Side-chain replacements in a minibinder against a DUF4365 protein

The target is a DUF4365 domain-containing protein from a termite gut metagenome.

Target sequence: MTDELKVLKHETVDRVITTEILNSLFDDCVYEFKEDRYNGIDMCCTATSKQQSFTMDIEVKYRKILLSTYKTTMLELEKYNALLQYANKYKVYSVIYPFDDVVYLFNLNRIDFAKIEKINIPLPAETLTNGTTYDRRKNVFLVPFHFGTSFQYDCSEYYTH

Starting binder sequence: MDKVEKDAPLSLRYSDDDEPITGIFPVYTDDNHLVALDYDEFHFYQATFEDGVYRGTDEDGREFTLRPAE

Predicted starting complex, target first:
């Protein structure tokens, strides 16, 4: 079982994991999952606790690398700009490190991105219809983990190493 | 000092400031790890239980403690 390719697509799993974290933090959450994650953001959430309501635009990333590999996590400039085009007050980045059983949530409103290192690097583009992939240069922010909040999440049911 | 209970209000005190911040609630605990939320500011604080008290450092590098509110 652990060696089988029964791993759910991380695109679907990543949003589910993010909802499970948010559901544990707030009394009530209402979600809208976006259909076009390529040209936009992944989801929105209206969360309610302590008679307060918080509206969030959320980008989700599933990173199959060890957390200890880097001291920063990447946020693509295109995705940051996409978050800014949506109307909700809070902008949230949810980054899942399944090999470490941890989720980081970043409240992007509390980060001064003018002070965050930005680099231009080649990153995989989408797969062409013939199965070929290619890299495309993208601007990314290198966001230090200390801006985020870590939550333990058991990812073992979703796939093996 | 005892570990905090979920849903009980907390008091946060920065090491460089005598004025506590109240209205903070624990939202997550795991072993010695605590996450608390200031619901007025949508601001998470994370701390580790060390030597009888929760201690942490915020995103700006300021050190703080968390204690049960009176």
């Amino acid at each position: 079982m652990t060696d089988e390719l029964k791993v759910l697509k991380h695109e679907t799993v990543d949003r589910v994991i993010t909802t499970e974290i948010l559901n544990s933090l707030f009394d009530d959450c209402v979600y809208e999952f976006k259909e076009d994650r390529y040209n936009g953001i992944d989801m929105c959430c209206t969360a309610t606790s302590k008679q307060q309501s918080f509206t969030m635009d959320i980008e989700v990333k599933y990173r199959k690398i060890l957390l200890s590999t880097y001291k920063t996590t990447m946020l693509e400039l295109e995705k940051y700009n996409a978050l800014l085009q949506y109307a909700n007050k809070y902008k949230v980045y949810s980054v899942i490190y399944p090999f470490d059983d941890v989720v980081y949530l970043f409240n992007l409103n509390r980060i001064d991105f003018a002070k965050i290192e930005k680099i231009n690097i080649p990153l995989p583009a989408e797969t062409l219809t013939n199965g070929t992939t290619y890299d495309r240069r993208k601007n990314v922010f290198l966001v230090p983990f200390h801006f985020g909040t870590s939550f333990q999440y058991d990812c073992s049911e979703y796939y093996t190493h | 000092m005892d570990k905090v209970e979920k849903d009980a209000p907390l008091s946060l005190r920065y090491s460089d400031d005598d004025e506590p911040i109240t209205g903070i609630f624990p939202v997550y605990t795991d072993d010695n790890h605590l996450v608390a939320l200031d619901y007025d500011e949508f601001h998470f604080y994370q701390a580790t239980f060390e030597d009888g008290v929760y201690r942490g450092t915020d995103e700006d590098g300021r050190e703080f403690t968390l204690r049960p509110a009176e």

All structures and binding effects here are computed rather than measured, and they may be mistaken.

The first candidate has tyrosine in place of the binder's Phe44, a strand residue resting on the target's Leu25 and Thr149, and histidine in place of Glu59, a loop residue that pairs with the target's Arg110, leans on Phe147 and makes a backbone hydrogen bond with His146. Its predicted grip is greatly loosened, and no reliable complex emerges. Either the added hydroxyl or the lost charge could be responsible. The starting design remains the template, the best so far and the basis for the next candidate.

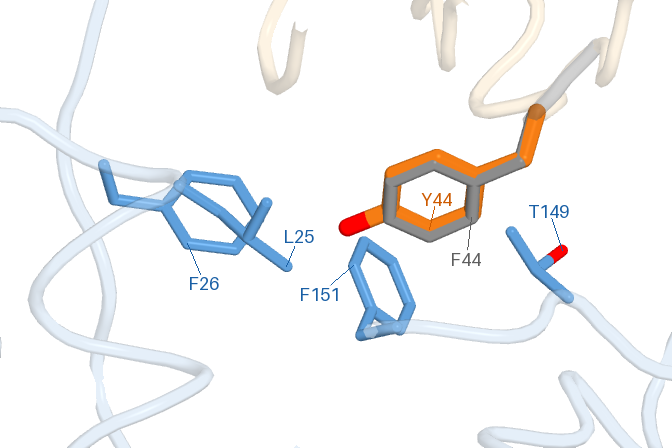
Tyrosine in place of Phe44, laid onto the template's pose near Leu25, Phe26, Thr149 and Phe151, with the old side chain gray, the new one orange and target residues blue. Here and below, any dashes link polar atoms that lie close in one sampled model; some don't hold up in repeat predictions, and the text doesn't count them.

The binder's Gln46, on the same strand as Phe44, lies against the target's Thr149 and hydrogen-bonds to the backbone of Gly148 and Ser150. Leucine in its place is predicted to weaken binding severely. The binder has no convincing position on the target, probably because leucine, though similar in size, cannot satisfy those backbone groups.

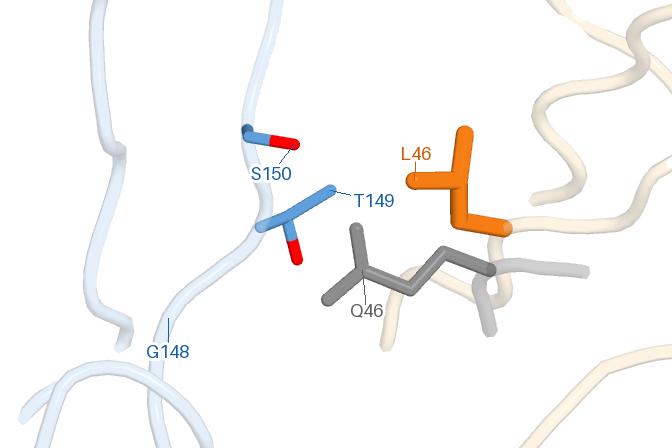
Leucine in place of Gln46, with the target's Gly148, Thr149 and Ser150.

Next comes phenylalanine in place of Tyr28, a strand residue that contacts the target's Phe151 and hydrogen-bonds to the backbone of Gln152. This variant is expected to bind about as well, and the template stands. The ring still meets Phe151 while the hydrogen bond disappears, which suggests that the hydroxyl adds little.

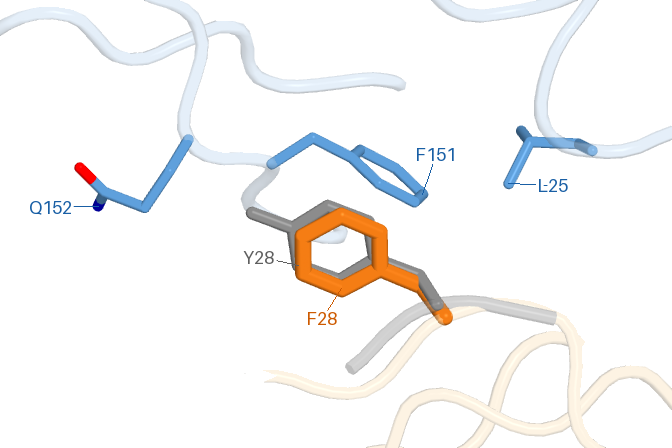
Phenylalanine in place of Tyr28, with the target's Leu25, Phe151 and Gln152.

The binder is then altered by tryptophan in place of His43, a strand residue that both touches and hydrogen-bonds to the target's Arg110. The modelled grip loosens. Tryptophan still lies against the arginine but makes no hydrogen bond, and the binder's neighboring Phe42 stops packing against the target's Asn107. The larger ring may fit this spot poorly.

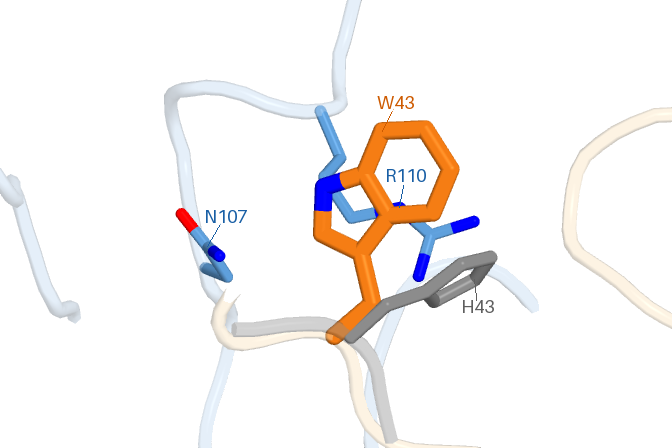
Tryptophan in place of His43, with the target's Asn107 and Arg110.

Tyrosine in place of Phe44, the ring on the target's Leu25 and Thr149, is now tried alone. It sharply weakens predicted binding and leaves no dependable pose. This replacement is therefore enough to account for the first candidate's result. Presumably the ring sits snugly, with no room or polar partner for a hydroxyl.

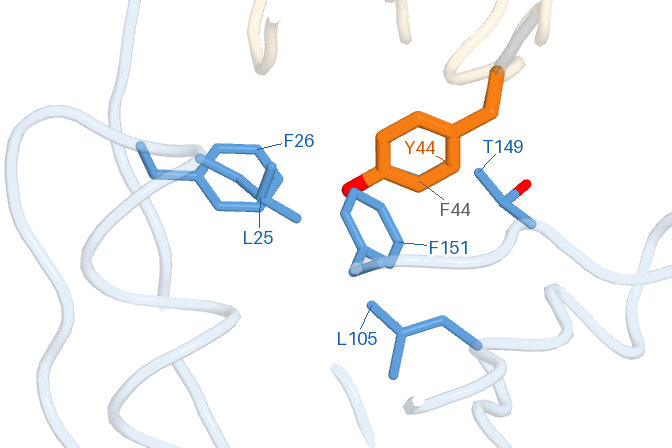
Tyrosine in place of Phe44, laid onto the template's pose near the target's Leu25, Phe26, Leu105, Thr149 and Phe151.

Another candidate combines alanine in place of Leu37, a strand residue touching the target's Phe26, with leucine in place of Gln46, the partner of the target's Gly148, Thr149 and Ser150. It is predicted to bind far worse, and its placement is uncertain. Leucine at 46 does that by itself, so we learn nothing separate about the alanine.

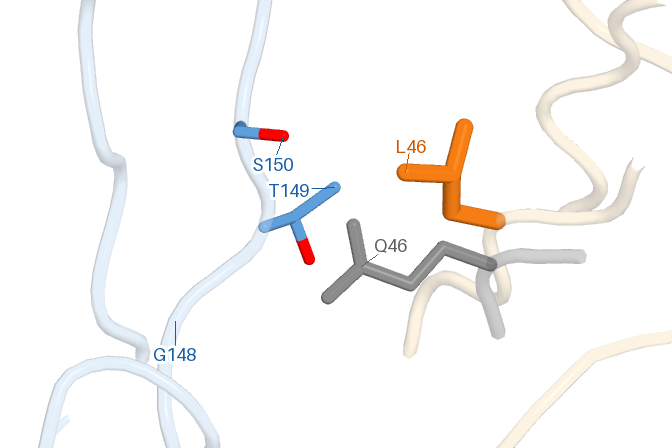
Leucine in place of Gln46 in the double replacement, with the target's Gly148, Thr149 and Ser150.

The binder next takes methionine in place of both Phe25, a strand residue against the target's Lys50, and Leu37, against Phe26. Its computed hold becomes weaker. Each methionine keeps the old partner, the binder's Tyr39 gains a hydrogen bond to the target's Leu25 backbone, and its Phe42 reaches Val92. However, the binder's Tyr28 loses both Phe151 and Gln152. The flexible side chains may let the binder shift, though neither can be singled out.

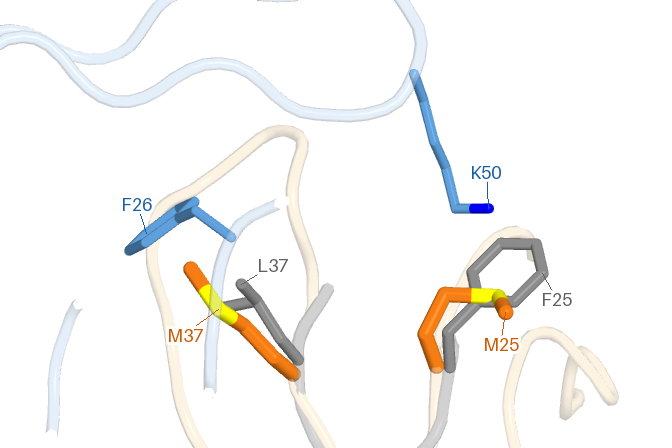
Methionine in place of Leu37 and Phe25, with the target's Phe26 and Lys50.

Valine in place of Phe25, beside the target's Lys50, comes with leucine in place of Glu59, which engages Arg110, His146 and Phe147. Together they weaken binding in the prediction. Valine only grazes the lysine, while leucine touches Arg110 and Phe147 without the salt bridge or the bond to His146. New hydrogen bonds from the binder's Lys6 and Tyr39 to the target backbone at Ser24 and Leu25 apparently do not compensate.

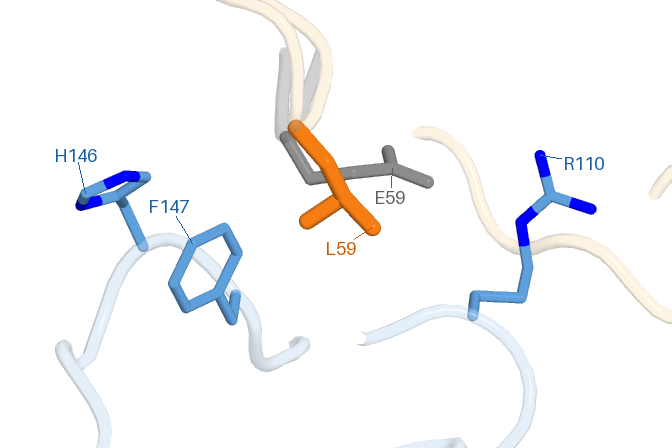
Leucine in place of Glu59, with the target's Arg110, His146 and Phe147.

The next candidate has glutamate in place of both Phe25, on the target's Lys50, and Tyr39, a loop residue lying across Phe26, Ser49, Lys50 and Phe54. This variant is predicted to bind better and becomes the template. Its Glu25 forms a salt bridge with Lys50. Its Glu39 hydrogen-bonds to Ser49, makes a backbone hydrogen bond with Gln52 and still touches Phe54. Acidic groups plausibly suit this lysine-bearing, polar loop better than aromatic rings do, but the credit belongs to the pair.

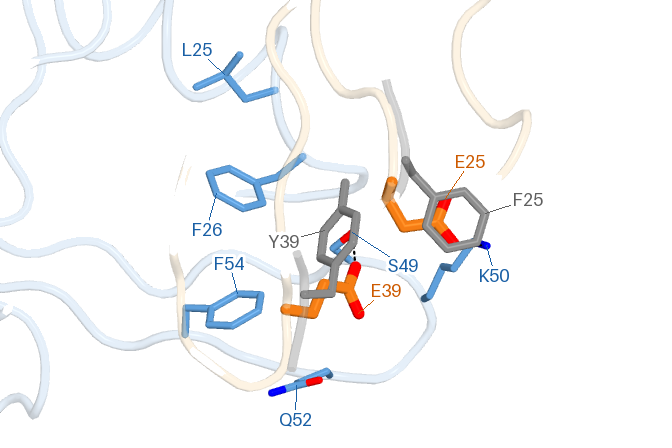
Glutamate in place of Tyr39 and Phe25, with the target's Leu25, Phe26, Ser49, Lys50, Gln52 and Phe54.

The binder is further altered by glutamine in place of Asp30, a strand residue resting against the target's Gln152. Its predicted grip tightens, and this candidate becomes the template, carrying both glutamates with it. Gln30 touches the same residue, so the contacts do not explain the gain. A longer, neutral side chain may simply sit more comfortably there.

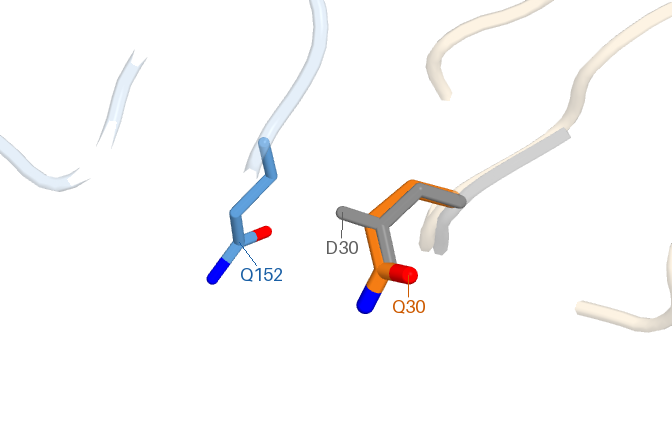
Glutamine in place of Asp30, with the target's Gln152.

Glutamine in place of His43, the hydrogen-bonding neighbor of the target's Arg110, weakens modelled binding. Both the hydrogen bond and the packing survive, leaving no obvious cause. Taken with the tryptophan result, this hints that histidine's compact ring matters as well as its polarity.

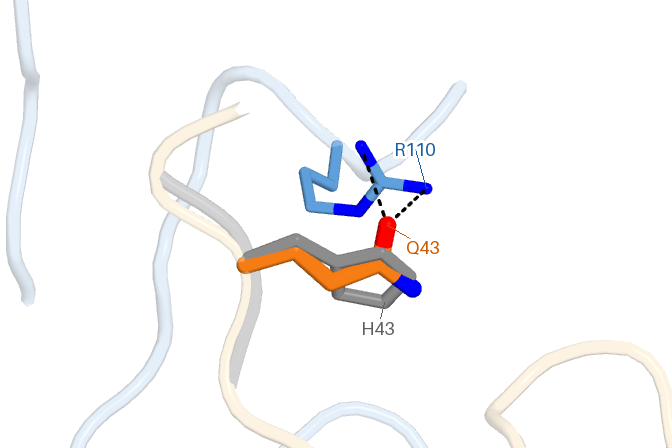
Glutamine in place of His43, with the target's Arg110.

Glutamate in place of Lys3, a loop residue that just brushes the target's Ser24, is paired with tyrosine in place of Phe44, over Leu25 and Thr149. The variant is expected to bind much worse, and it finds no trustworthy pose. The tyrosine is the likely cause, given its effect alone, and it masks whatever the charge reversal does.

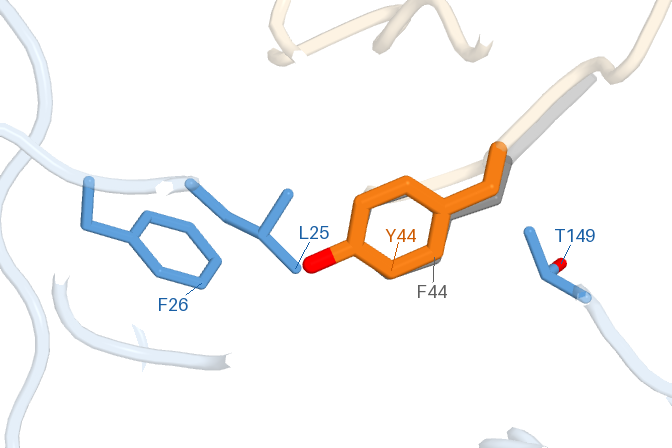
Tyrosine in place of Phe44, with the target's Leu25, Phe26 and Thr149.

The binder now receives tryptophan in place of Glu39, which hydrogen-bonds with the target's Ser49 and Gln52 and touches Phe54. The computed grip slackens. Tryptophan spreads over Phe26, Ser49, Gln52 and Phe54 but makes neither hydrogen bond, and the binder's Phe42 loses its packing on Asn107. Broader coverage seems a poor trade for a polar fit at this loop.

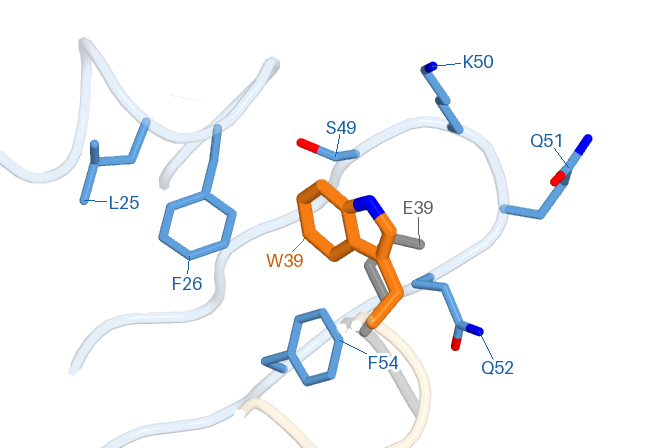
Tryptophan in place of Glu39, with the target's Leu25, Phe26, Ser49 through Gln52, and Phe54.

Two replacements then fall on one strand: arginine in place of His33, which hydrogen-bonds to the target's Ser150 backbone, and phenylalanine in place of Val35, which sits on Thr149 and Phe151. They are predicted to weaken binding drastically, with no well-defined complex. Both add bulk where the binder approaches the target's strand closely, so crowding by either is plausible.

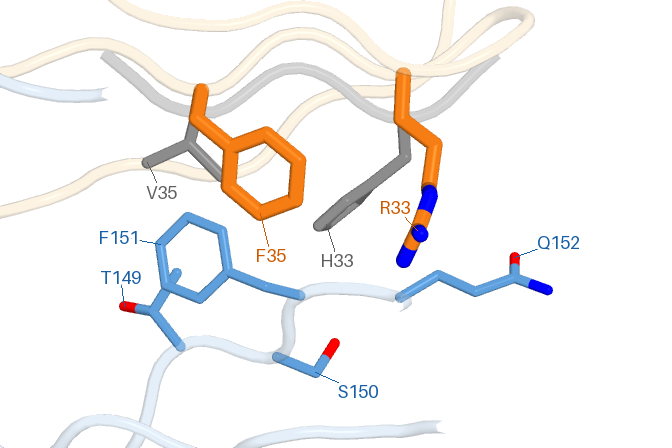
Phenylalanine in place of Val35 and arginine in place of His33, with the target's Thr149, Ser150, Phe151 and Gln152.

Glycine in place of Asp7, a loop residue paired with the target's Lys50, accompanies aspartate in place of Glu59, the partner of Arg110, His146 and Phe147. This variant is predicted to bind about as well and is not carried forward. Gly7 makes no lasting contact, while Asp59 keeps the salt bridge and Phe147 but loses His146. The binder's Phe42 gains Val92, and its Glu39 lets go of Ser49 and Phe54. The lost contacts seem dispensable here, perhaps because both basic target residues still have an acidic partner, Lys50 in the binder's Glu25.

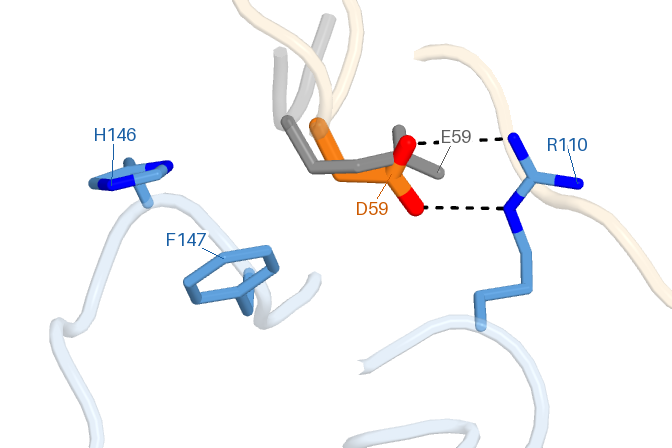
Aspartate in place of Glu59, with the target's Arg110, His146 and Phe147.

The binder is next given tyrosine in place of both Phe42 and Phe44. The first nestles among the target's Phe26, Phe54, Met56, Tyr90 and Asn107, with a backbone hydrogen bond to Asn107, and the second covers Leu25 and Thr149. The predicted hold is far weaker, and no credible pose remains. A hydroxyl could be unwelcome in the largely hydrophobic pocket around position 42, but tyrosine at 44 is sufficient explanation.

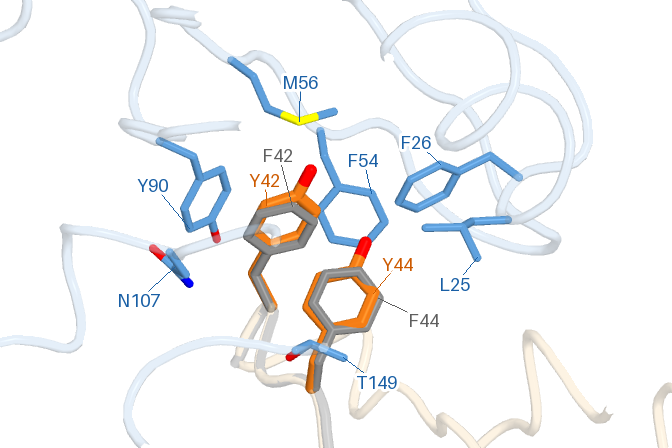
Tyrosine in place of Phe42 and Phe44, laid onto the template's pose near the target's Leu25, Phe26, Phe54, Met56, Tyr90, Asn107 and Thr149.

Alanine in place of Val35, which lies on the target's Thr149 and Phe151, greatly weakens predicted binding. Alanine still reaches Phe151 but not Thr149, and an extra hydrogen bond from the binder's Gln46 to Ser150 does not rescue it. Valine's two methyl groups probably fill a space that alanine leaves empty.

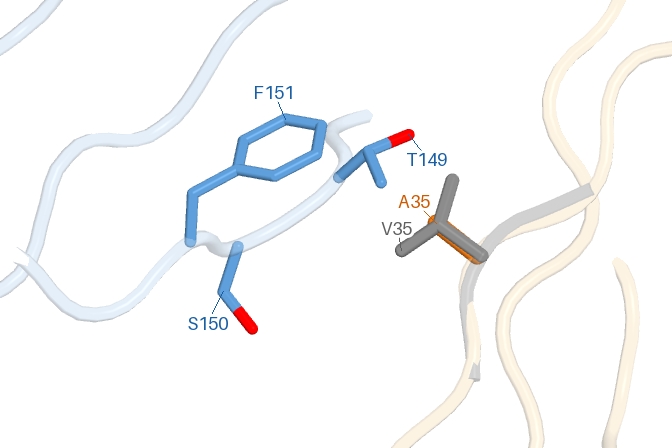
Alanine in place of Val35, with the target's Thr149, Ser150 and Phe151.

Another candidate has glutamate in place of His43, which packs and hydrogen-bonds against the target's Arg110. It is expected to bind worse. Glutamate keeps the packing and forms a salt bridge, but backbone hydrogen bonds vanish between the binder's Glu39 and the target's Gln52, and between Glu59 and His146. The arginine already has Glu59 as a partner, so a second acid may offer less than the histidine's shape does.

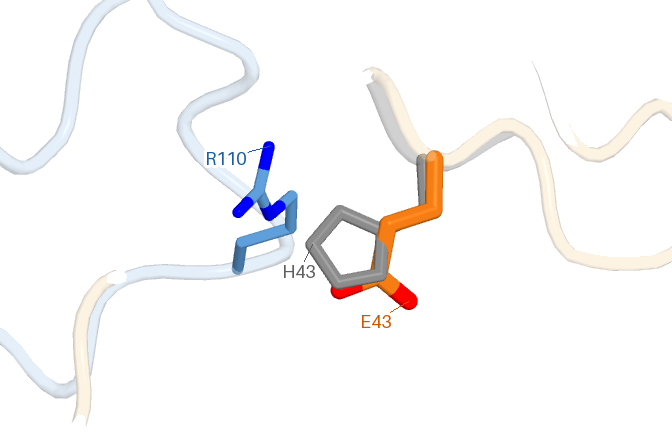
Glutamate in place of His43, with the target's Arg110.

The binder is altered by proline in place of Glu39, the loop residue contacting the target's Ser49, Gln52 and Phe54. Its modelled grip is loosened. Proline touches Gln52 and Phe54 but makes neither hydrogen bond, consistent with its lack of a polar side chain and a backbone NH. The binder's Glu25 picks up Ser49 and packs against Lys50, and its Leu37 reaches Phe54, apparently without making up the loss.

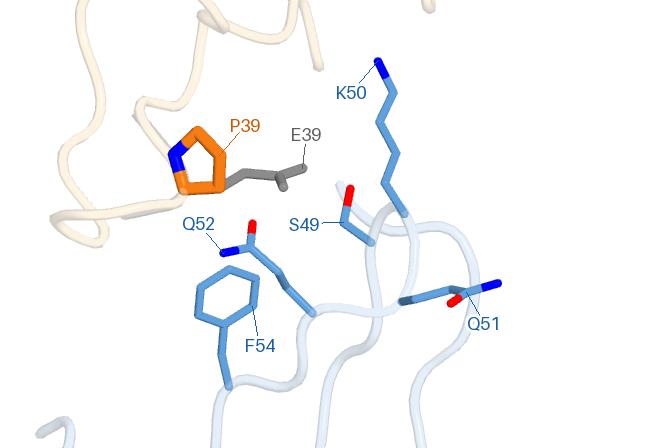
Proline in place of Glu39, with the target's Ser49, Lys50, Gln51, Gln52 and Phe54.

The best design overall has glutamate in place of Phe25 and Tyr39, and glutamine in place of Asp30. It is predicted to bind far better than the starting design, with a confidently modelled interface.

Final binder sequence: MDKVEKDAPLSLRYSDDDEPITGIEPVYTQDNHLVALDEDEFHFYQATFEDGVYRGTDEDGREFTLRPAE

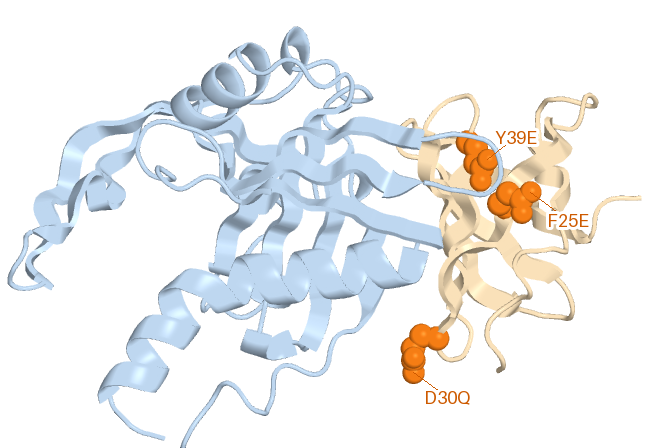
The whole final complex, with the target pale blue, the binder pale orange and the side chains that differ from the start as orange spheres.

The predictions favor a binder that fits closely along the target's Gly148 to Gln152 and over Leu25 and Phe26. The clearest requirements on the binder are phenylalanine at 44, valine at 35 and glutamine at 46, whose amide can bond to the target backbone. Phe42 fills the hydrophobic pocket, Leu37 covers the target's Phe26 and His33 bonds to Ser150, although none of these is tested alone. At binder position 28, an aromatic ring against the target's Phe151 appears sufficient.

Around that core, the predictions favor polar partners: glutamates at binder positions 25 and 39 for the target's Lys50 loop, glutamine at 30 beside Gln152, and histidine at 43 with an acid at 59 for Arg110. They argue against a hydroxyl at 44, leucine at 46, shrinking 35, enlarging 33 and 35 together, tryptophan or proline at 39, and exchanging His43, even for a residue that offers a salt bridge.